# Pairing strands with an ABC transporter domain

How does a small protein grip both a polar backbone and the greasy side chains around it? Backbone groups need hydrogen-bond partners, while nonpolar surfaces need a close fit. That is the problem this site on an ABC transporter domain-containing protein poses for a 64-residue minibinder. No binding measurements enter this account; every structure and effect is predicted.

Target sequence: MINSLTVLENITLPMRFENINSRKAEERAKFLIKQVGLEGKENNKISEISGGQMQRVAIARALANNPKIILADEPTGNLDSKSGMQIMEILKDLNKQGITLIIVTHDLNIANTAGRIIKIRDGEIVES

Starting binder: QLIPIAFIPANGSAAEEYMRRLAKSKSFRQIEKVVAEIAKENEILFSPIYGLDGDEEEEEEEEQ

Modelled complex:
Amino acid sequence: MINSLTVLENITLPMRFENINSRKAEERAKFLIKQVGLEGKENNKISEISGGQMQRVAIARALANNPKIILADEPTGNLDSKSGMQIMEILKDLNKQGITLIIVTHDLNIANTAGRIIKIRDGEIVES
Amino acid sequence: QLIPIAFIPANGSAAEEYMRRLAKSKSFRQIEKVVAEIAKENEILFSPIYGLDGDEEEEEEEEQ
């Protein structure tokens, strides 16, 4: 995240690095902002939003160039349980849209929604 | 160090092989590398999402 940029600007960066037209990048970013529930926050600076809202920005930014795989590192680790549940709902909806999720997390409630959990110790599966 | 990974495939394709390859990882950075390799092999794009602390790394040394 770049603190001097707005929510909208942070989300458009990956597309601008791919030489996407500025108007198309802005339209895509506004769509993603709505999809992650941040309507009305487009022009806020990153310093002006909550941790849960910042995580929604990170998700929207990750979606900018239409990935098929999302790898999430403790996506709710710094959030309260309510905000964390909302983040997981967003990720689950993305999975239903055809995105594969790989989530590194110590939260067993997240693990139960995944359907498959592996535990790795020193390069070996400990529990399958 | 124990690394728990939730794997939620979009469809039921080669999930078992991906899980085997991920299991050889000893850190999040190695997991990210494996995911990048899988994406490249399948000609698809992957994107990471770091936790709120994940963007605090200093810029890497520039190429000479």
């Amino acid at each position: 995240m770049i603190n001097s940029l707005t929510v909208l600007e942070n989300i458009t960066l990956p597309m601008r690095f791919e030489n996407i037209n500025s108007r198309k990048a802005e339209e895509r970013a506004k769509f993603l902002i709505k999809q992650v529930g941040l309507e009305g926050k487009e022009n806020n600076k990153i310093s002006e939003i909550s941790g849960g809202q910042m995580q929604r920005v990170a998700i929207a930014r990750a979606l900018a160039n239409n990935p098929k795989i999302i790898l999430a590192d403790e996506p709710t680790g710094n959030l309260d349980s309510k905000s964390g549940m909302q983040i997981m709902e967003i990720l689950k909806d993305l999975n239903k849209q055809g995105i594969t999720l790989i989530i590194v997390t110590h939260d067993l409630n997240i693990a139960n929604t995944a359907g498959r959990i592996i535990k790795i110790r020193d390069g070996e599966i400990v529990e399958s | 160090q124990l690394i728990p990974i939730a794997f939620i495939p979009a469809n039921g394709s080669a999930a078992e092989e991906y899980m085997r390859r991920l299991a050889k990882s000893k850190s999040f950075r190695q997991i990210e590398k494996v995911v990048a390799e899988i994406a490249k092999e399948n000609e698809i794009l992957f994107s990471p999402i770091y936790g709120l602390d994940g963007d605090e790394e200093e810029e890497e040394e520039e190429e000479q």

The binder begins with its first strand hydrogen-bonded along target I103, T105, I118 and I120, its second along target I69, L71 and D73, and two helices resting nearby. Every swap is in the binder, and each mutant is built from and compared with the current lead, initially the starting design.

## The helices and their neighbors

L22K would impair predicted recognition of the target: true? True, and severely, so the current lead stays. L22, in the binder's first helix, rests against target I102, whereas the mutant has no dependable modelled pose. A charged lysine probably suits this greasy spot poorly.

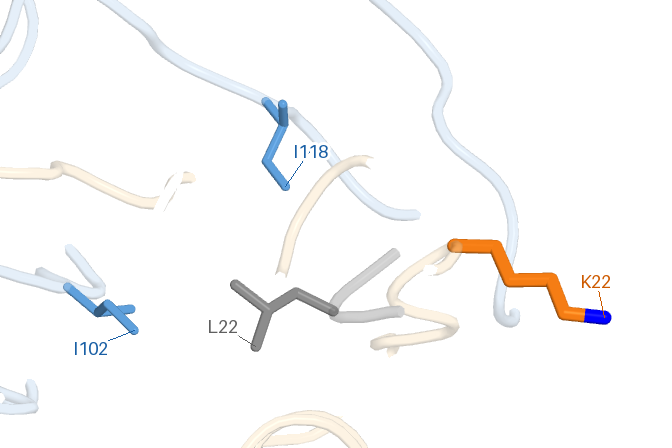
L22K, overlaid on the earlier pose near target I102 and I118, with the old side chain gray, the new one orange and target residues blue. The close-ups each come from a single predicted structure, whose polar contacts are dashed; the discussion ignores those that don't recur across predictions.

Would L2W, A23L, K26I and D53H likely compromise the binder's hold? Yes, the predicted hold weakens, and the swaps are dropped. In the current lead, L2 touches target K119, A23 meets target I120 and I125, K26 lies against target D122 and G123, and D53 grazes target N78. The mutant cannot be placed reliably, leaving the cause open.

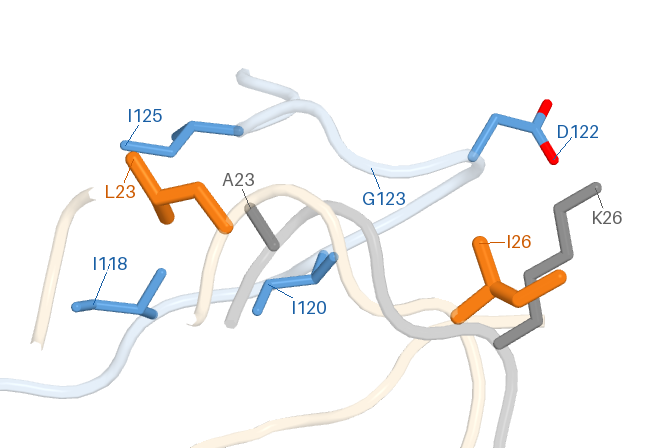
A23L and K26I near target I120, D122, G123 and I125.

Do I5F, F28L, E32Q and L45V give the target a stronger partner? No, a much weaker one is predicted, again without a trustworthy pose. Binder I5 normally nestles against target I118 and I120, F28 and E32 cover target L71, and L45 meets target P67. Reshaping these contacts may spoil the fit, but no single swap can be blamed.

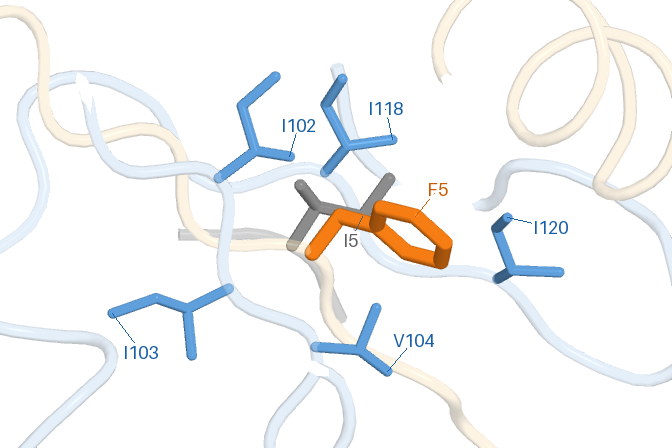
I5F near target I102, V104, I118 and I120.

## The first strand and surrounding positions

How would you rate P4Y, F7L and G51A for binding? Beneficial, by prediction, and this mutant becomes the current lead. Y4 keeps proline's contacts with target T105 and H106 while reaching target D107, L108, A111, I117 and K119. L7 gives up target T100, and A51 trades a backbone hydrogen bond with target D73 for packing. The tyrosine's broad coverage is a plausible cause, though it is not tested alone.

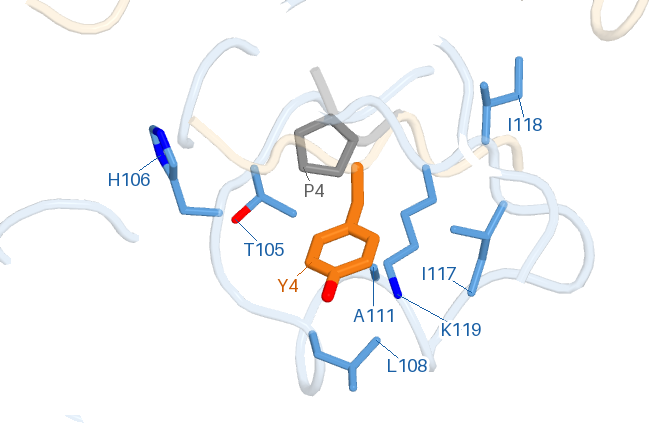
P4Y among target T105, H106, L108, A111, I117 and K119.

If we make I8W, do we lose affinity? No, predicted affinity rises, and the swap is carried forward. W8 preserves isoleucine's contacts with target N95, L101 and A114, adds packing on target M88, K92, I103 and T113, and hydrogen-bonds to that threonine's backbone. The large indole ring apparently fills spare room while offering a polar NH.

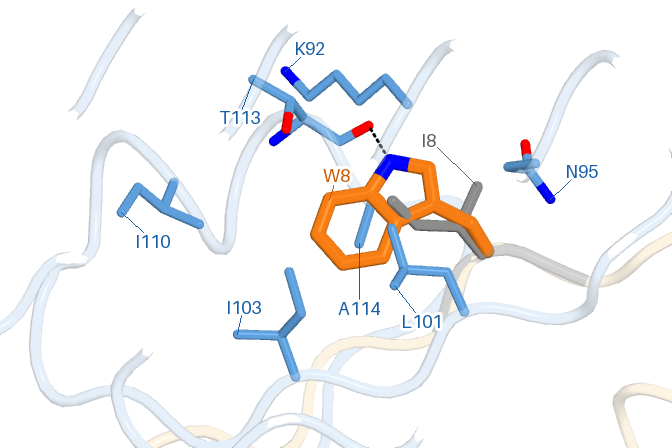
I8W among target K92, N95, L101, I103, T113 and A114.

Where does the mutant with L2P, I3R, K26R and P48V stand against the current lead? Ahead in predicted binding, so it takes over. R3 retains isoleucine's backbone pairing with target I120, forms a salt bridge with target D73, and newly lies along target V104 and T105. P2 still touches target K119, while R26 and V48 only brush the surface. Charge pairing is the likeliest explanation, although the swaps arrive together.

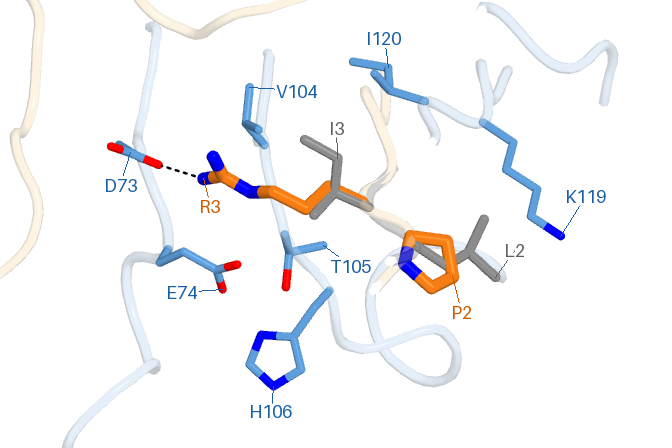
I3R and L2P near target D73, V104, H106 and K119.

L7F, F28L, Y50N and L52M would impair predicted recognition: true? True, and they are set aside. F7 regains target T100, but L28, in the second helix, loses the ring's contacts with target L71, A72 and V104. M52 leaves target M54 and Q55, N50 stays peripheral, and binder Y18 lifts off the target. Reduced nonpolar coverage may account for the decline.

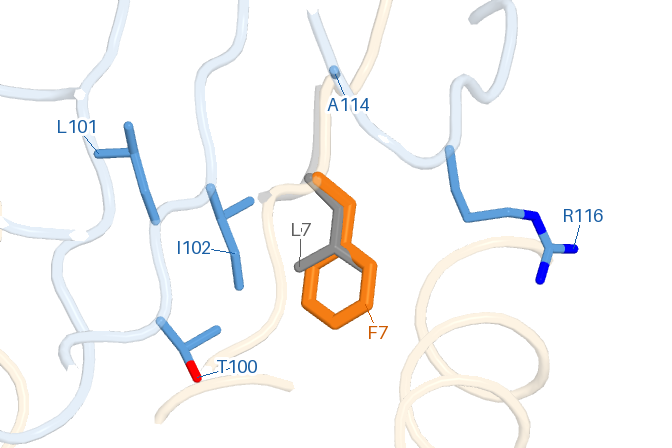
L7F near target T100, I102 and R116.

Would P2Y, P9Y and A23L likely compromise the hold? Yes, the modelled hold is far weaker, and the current lead remains. Yet Y2 adds target R121, Y9 adds target R116, and L23 reaches target I118 and I125. These contacts do not explain the loss; removing the prolines flanking the first strand might cost useful rigidity.

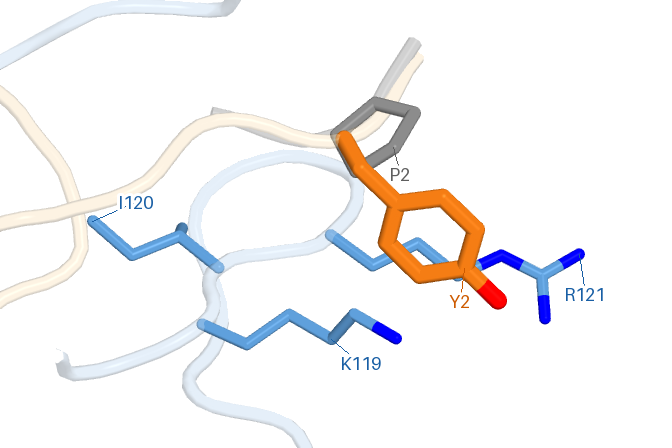
P2Y beside target K119, I120 and R121.

## The second strand and the periphery

Does L45P give the target a stronger partner? No, the prediction is an equivalent one, so leucine stays. At the start of the second strand, proline loses target N65 but keeps target P67 and the backbone pairing with target K68 and I69. Leucine's extra reach seems dispensable.

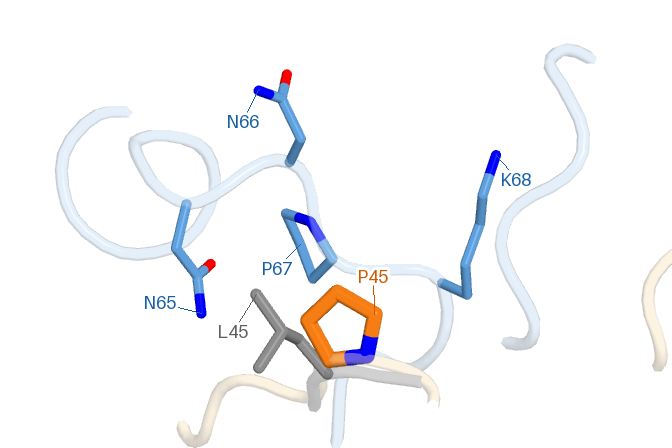
L45P beside target N65, P67 and K68.

How would you rate A23M, S47I, I49L and E62I? Very harmful to predicted binding, with no reliable pose, and none is kept. In the current lead, S47 hydrogen-bonds to the backbone of target A62, and I49 fits among target I59, A62, I70 and A72. Binder A23 and E62 make little or no contact. Losing serine's hydroxyl or altering isoleucine's branching could upset this snug region.

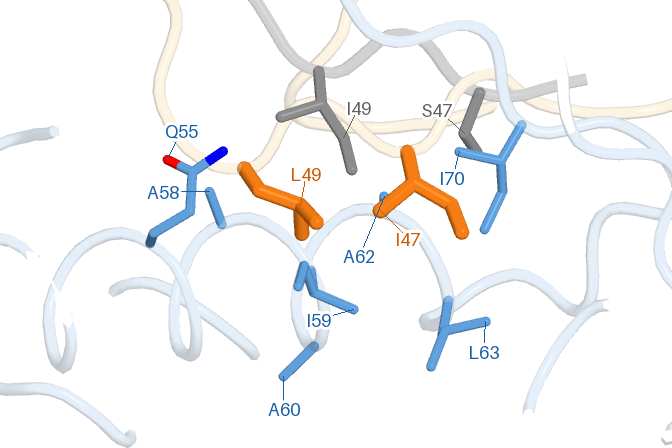
I49L and S47I, overlaid on the earlier pose near target I59, A62 and I70.

If we make K40R, do we lose affinity? No, predicted affinity is about the same, and the current lead stands. Neither side chain at this second-helix position steadily touches the target, so exchanging one positive charge for another presumably matters little.

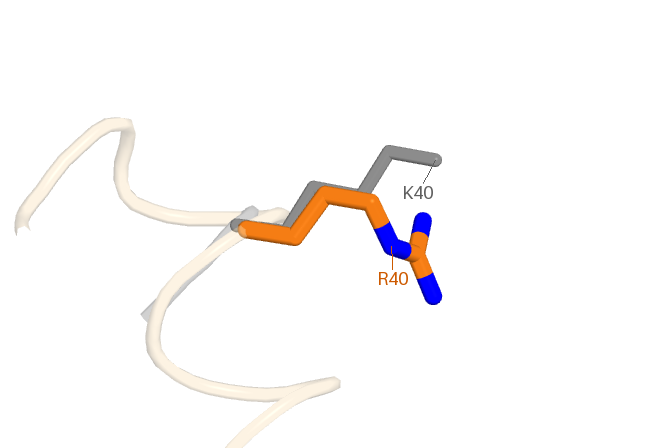
K40R, with no target residue close enough to be drawn.

Where does the mutant with A23F, R26T, L45M and L52M stand? Roughly level in predicted binding, so it is not adopted. F23 reaches target I125, and T26 hydrogen-bonds to the backbone of target G123. M45 loses target N65, while M52 exchanges target M54 for L79. These gains and losses may be minor or may cancel.

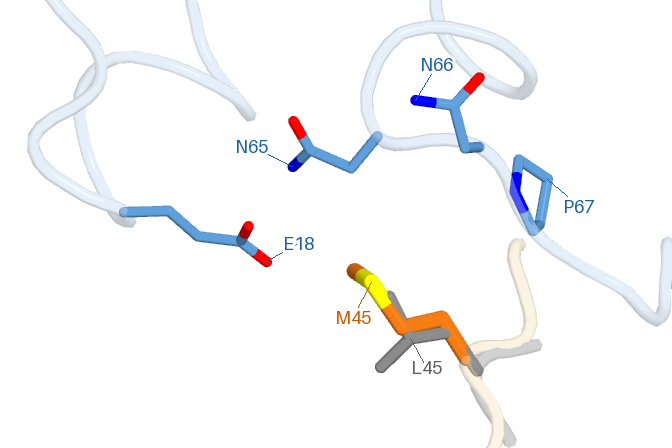
L45M near target N65, N66 and P67.

## Across both strands and the first helix

Y4H, L7W, I44D and V48I would impair predicted recognition: true? True, greatly, and the mutant is discarded. H4 covers much of tyrosine's patch but loses target H106, and D44 loses isoleucine's contact with target I69. W7 adds target T100 as binder Y18 leaves it, while I48 still only skims target L71. More polar residues on greasy patches, or crowding by tryptophan, could be responsible.

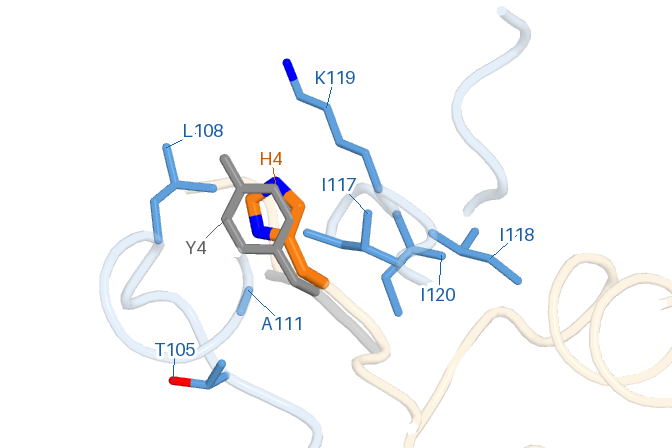
Y4H among target T105, L108, A111, I117 and K119.

Would R3K, A23K and I49H likely compromise the hold? Yes, the predicted hold loosens sharply, so the current lead is retained. K3 keeps only its backbone pairing, losing the salt bridge to target D73 despite its positive charge. H49 abandons isoleucine's nonpolar pocket and strand pairing, while K23 touches target I118. Both strands lose apparent anchors, and their shares of the damage cannot be separated.

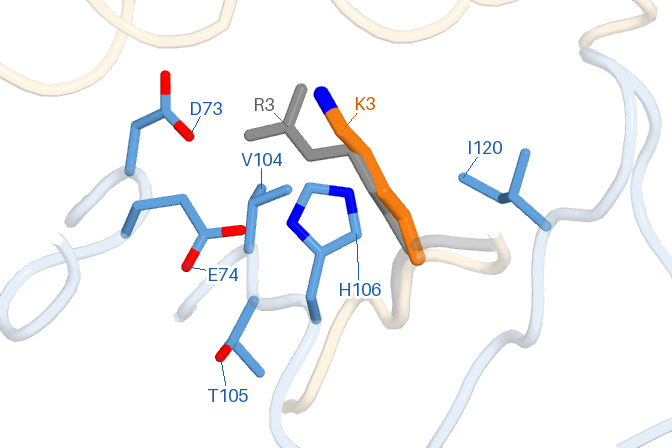
R3K near target D73, V104, H106 and I120.

Do L22Y, R26F and E58D give the target a stronger partner? No, a far weaker one is predicted, and all are left behind. F26 gains target I120, I125 and a backbone bond to target G123, but Y22 and D58 lose their predecessors' faint contacts. Binder Y18 also leaves target I69, T100 and I102, suggesting that the first helix shifts unfavorably.

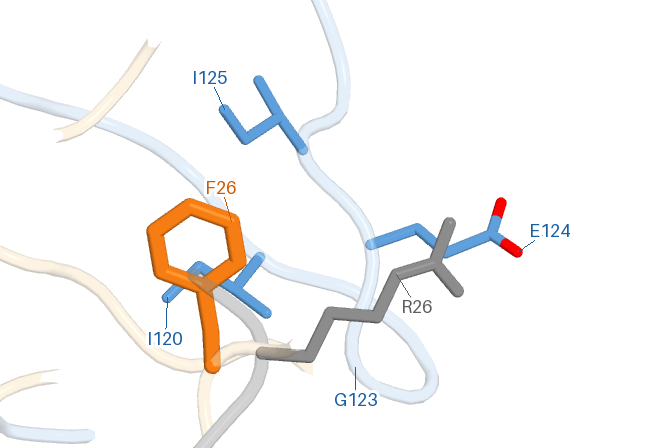
R26F near target I120, G123, E124 and I125.

How would you rate A6R? Harmful to predicted binding, so alanine stays. Arginine loses target A111 but gains hydrogen bonds to target T113 and A114. Meanwhile, binder L7 loses its backbone bond to target G115 and its packing on target R116, and Y4 leaves target H106. The long side chain seems to gain its contacts at its neighbors' expense.

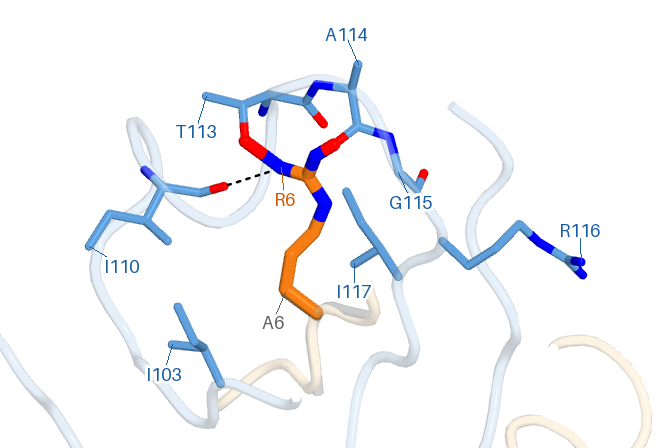
A6R near target I103, T113, A114, G115 and I117.

If we make I44L, L45P and F46W, do we lose affinity? No, predicted affinity is essentially kept, and the current lead is unchanged. L44 still meets target K68 and I69, P45 preserves the strand pairing, and W46 extends from target I69 to L71. This stretch appears to accept varied nonpolar shapes.

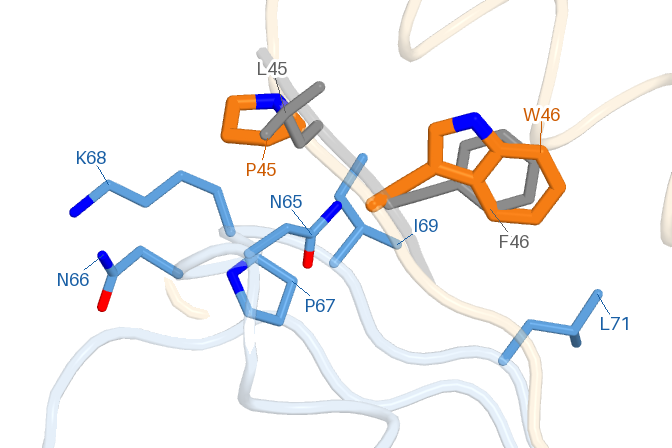
L45P and F46W near target P67, K68, I69 and L71.

## What the target wants

The best design carries L2P, I3R, P4Y, F7L, I8W, K26R, P48V and G51A. It is predicted to bind far better than the start, with a confidently modelled interface.

Final binder: QPRYIALWPANGSAAEEYMRRLAKSRSFRQIEKVVAEIAKENEILFSVIYALDGDEEEEEEEEQ

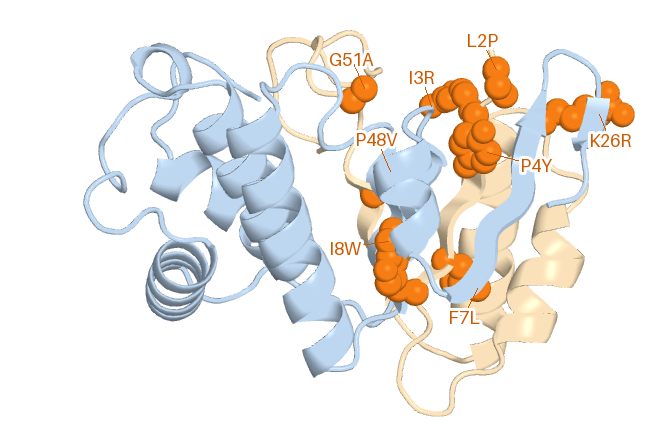
The final complex, with the target pale blue, the binder pale orange and side chains that differ from the start as orange spheres.

The predictions favor two backbone-paired strands with well-fitted side chains. On the binder's first strand, the clearest preferences are tryptophan at 8, beside target L101, I103 and T113, and small alanine over arginine at 6. Evidence from combined swaps also supports arginine at 3 facing target D73, tyrosine at 4 over target L108 and I117, and aliphatic residues at 5 and 7.

Elsewhere on the binder, the models favor keeping S47 for its hydrogen bond, I49 in its nonpolar pocket, and Y18, L22 and F28 over the target's greasy strands. Positions 40 and 45 tolerate the swaps tried, and 44 and 46 accept other nonpolar residues. The changes to avoid are charge at 22, probably polar residues at 44 and 49, and bulk that adds contacts while disturbing the strand pairing or the first helix.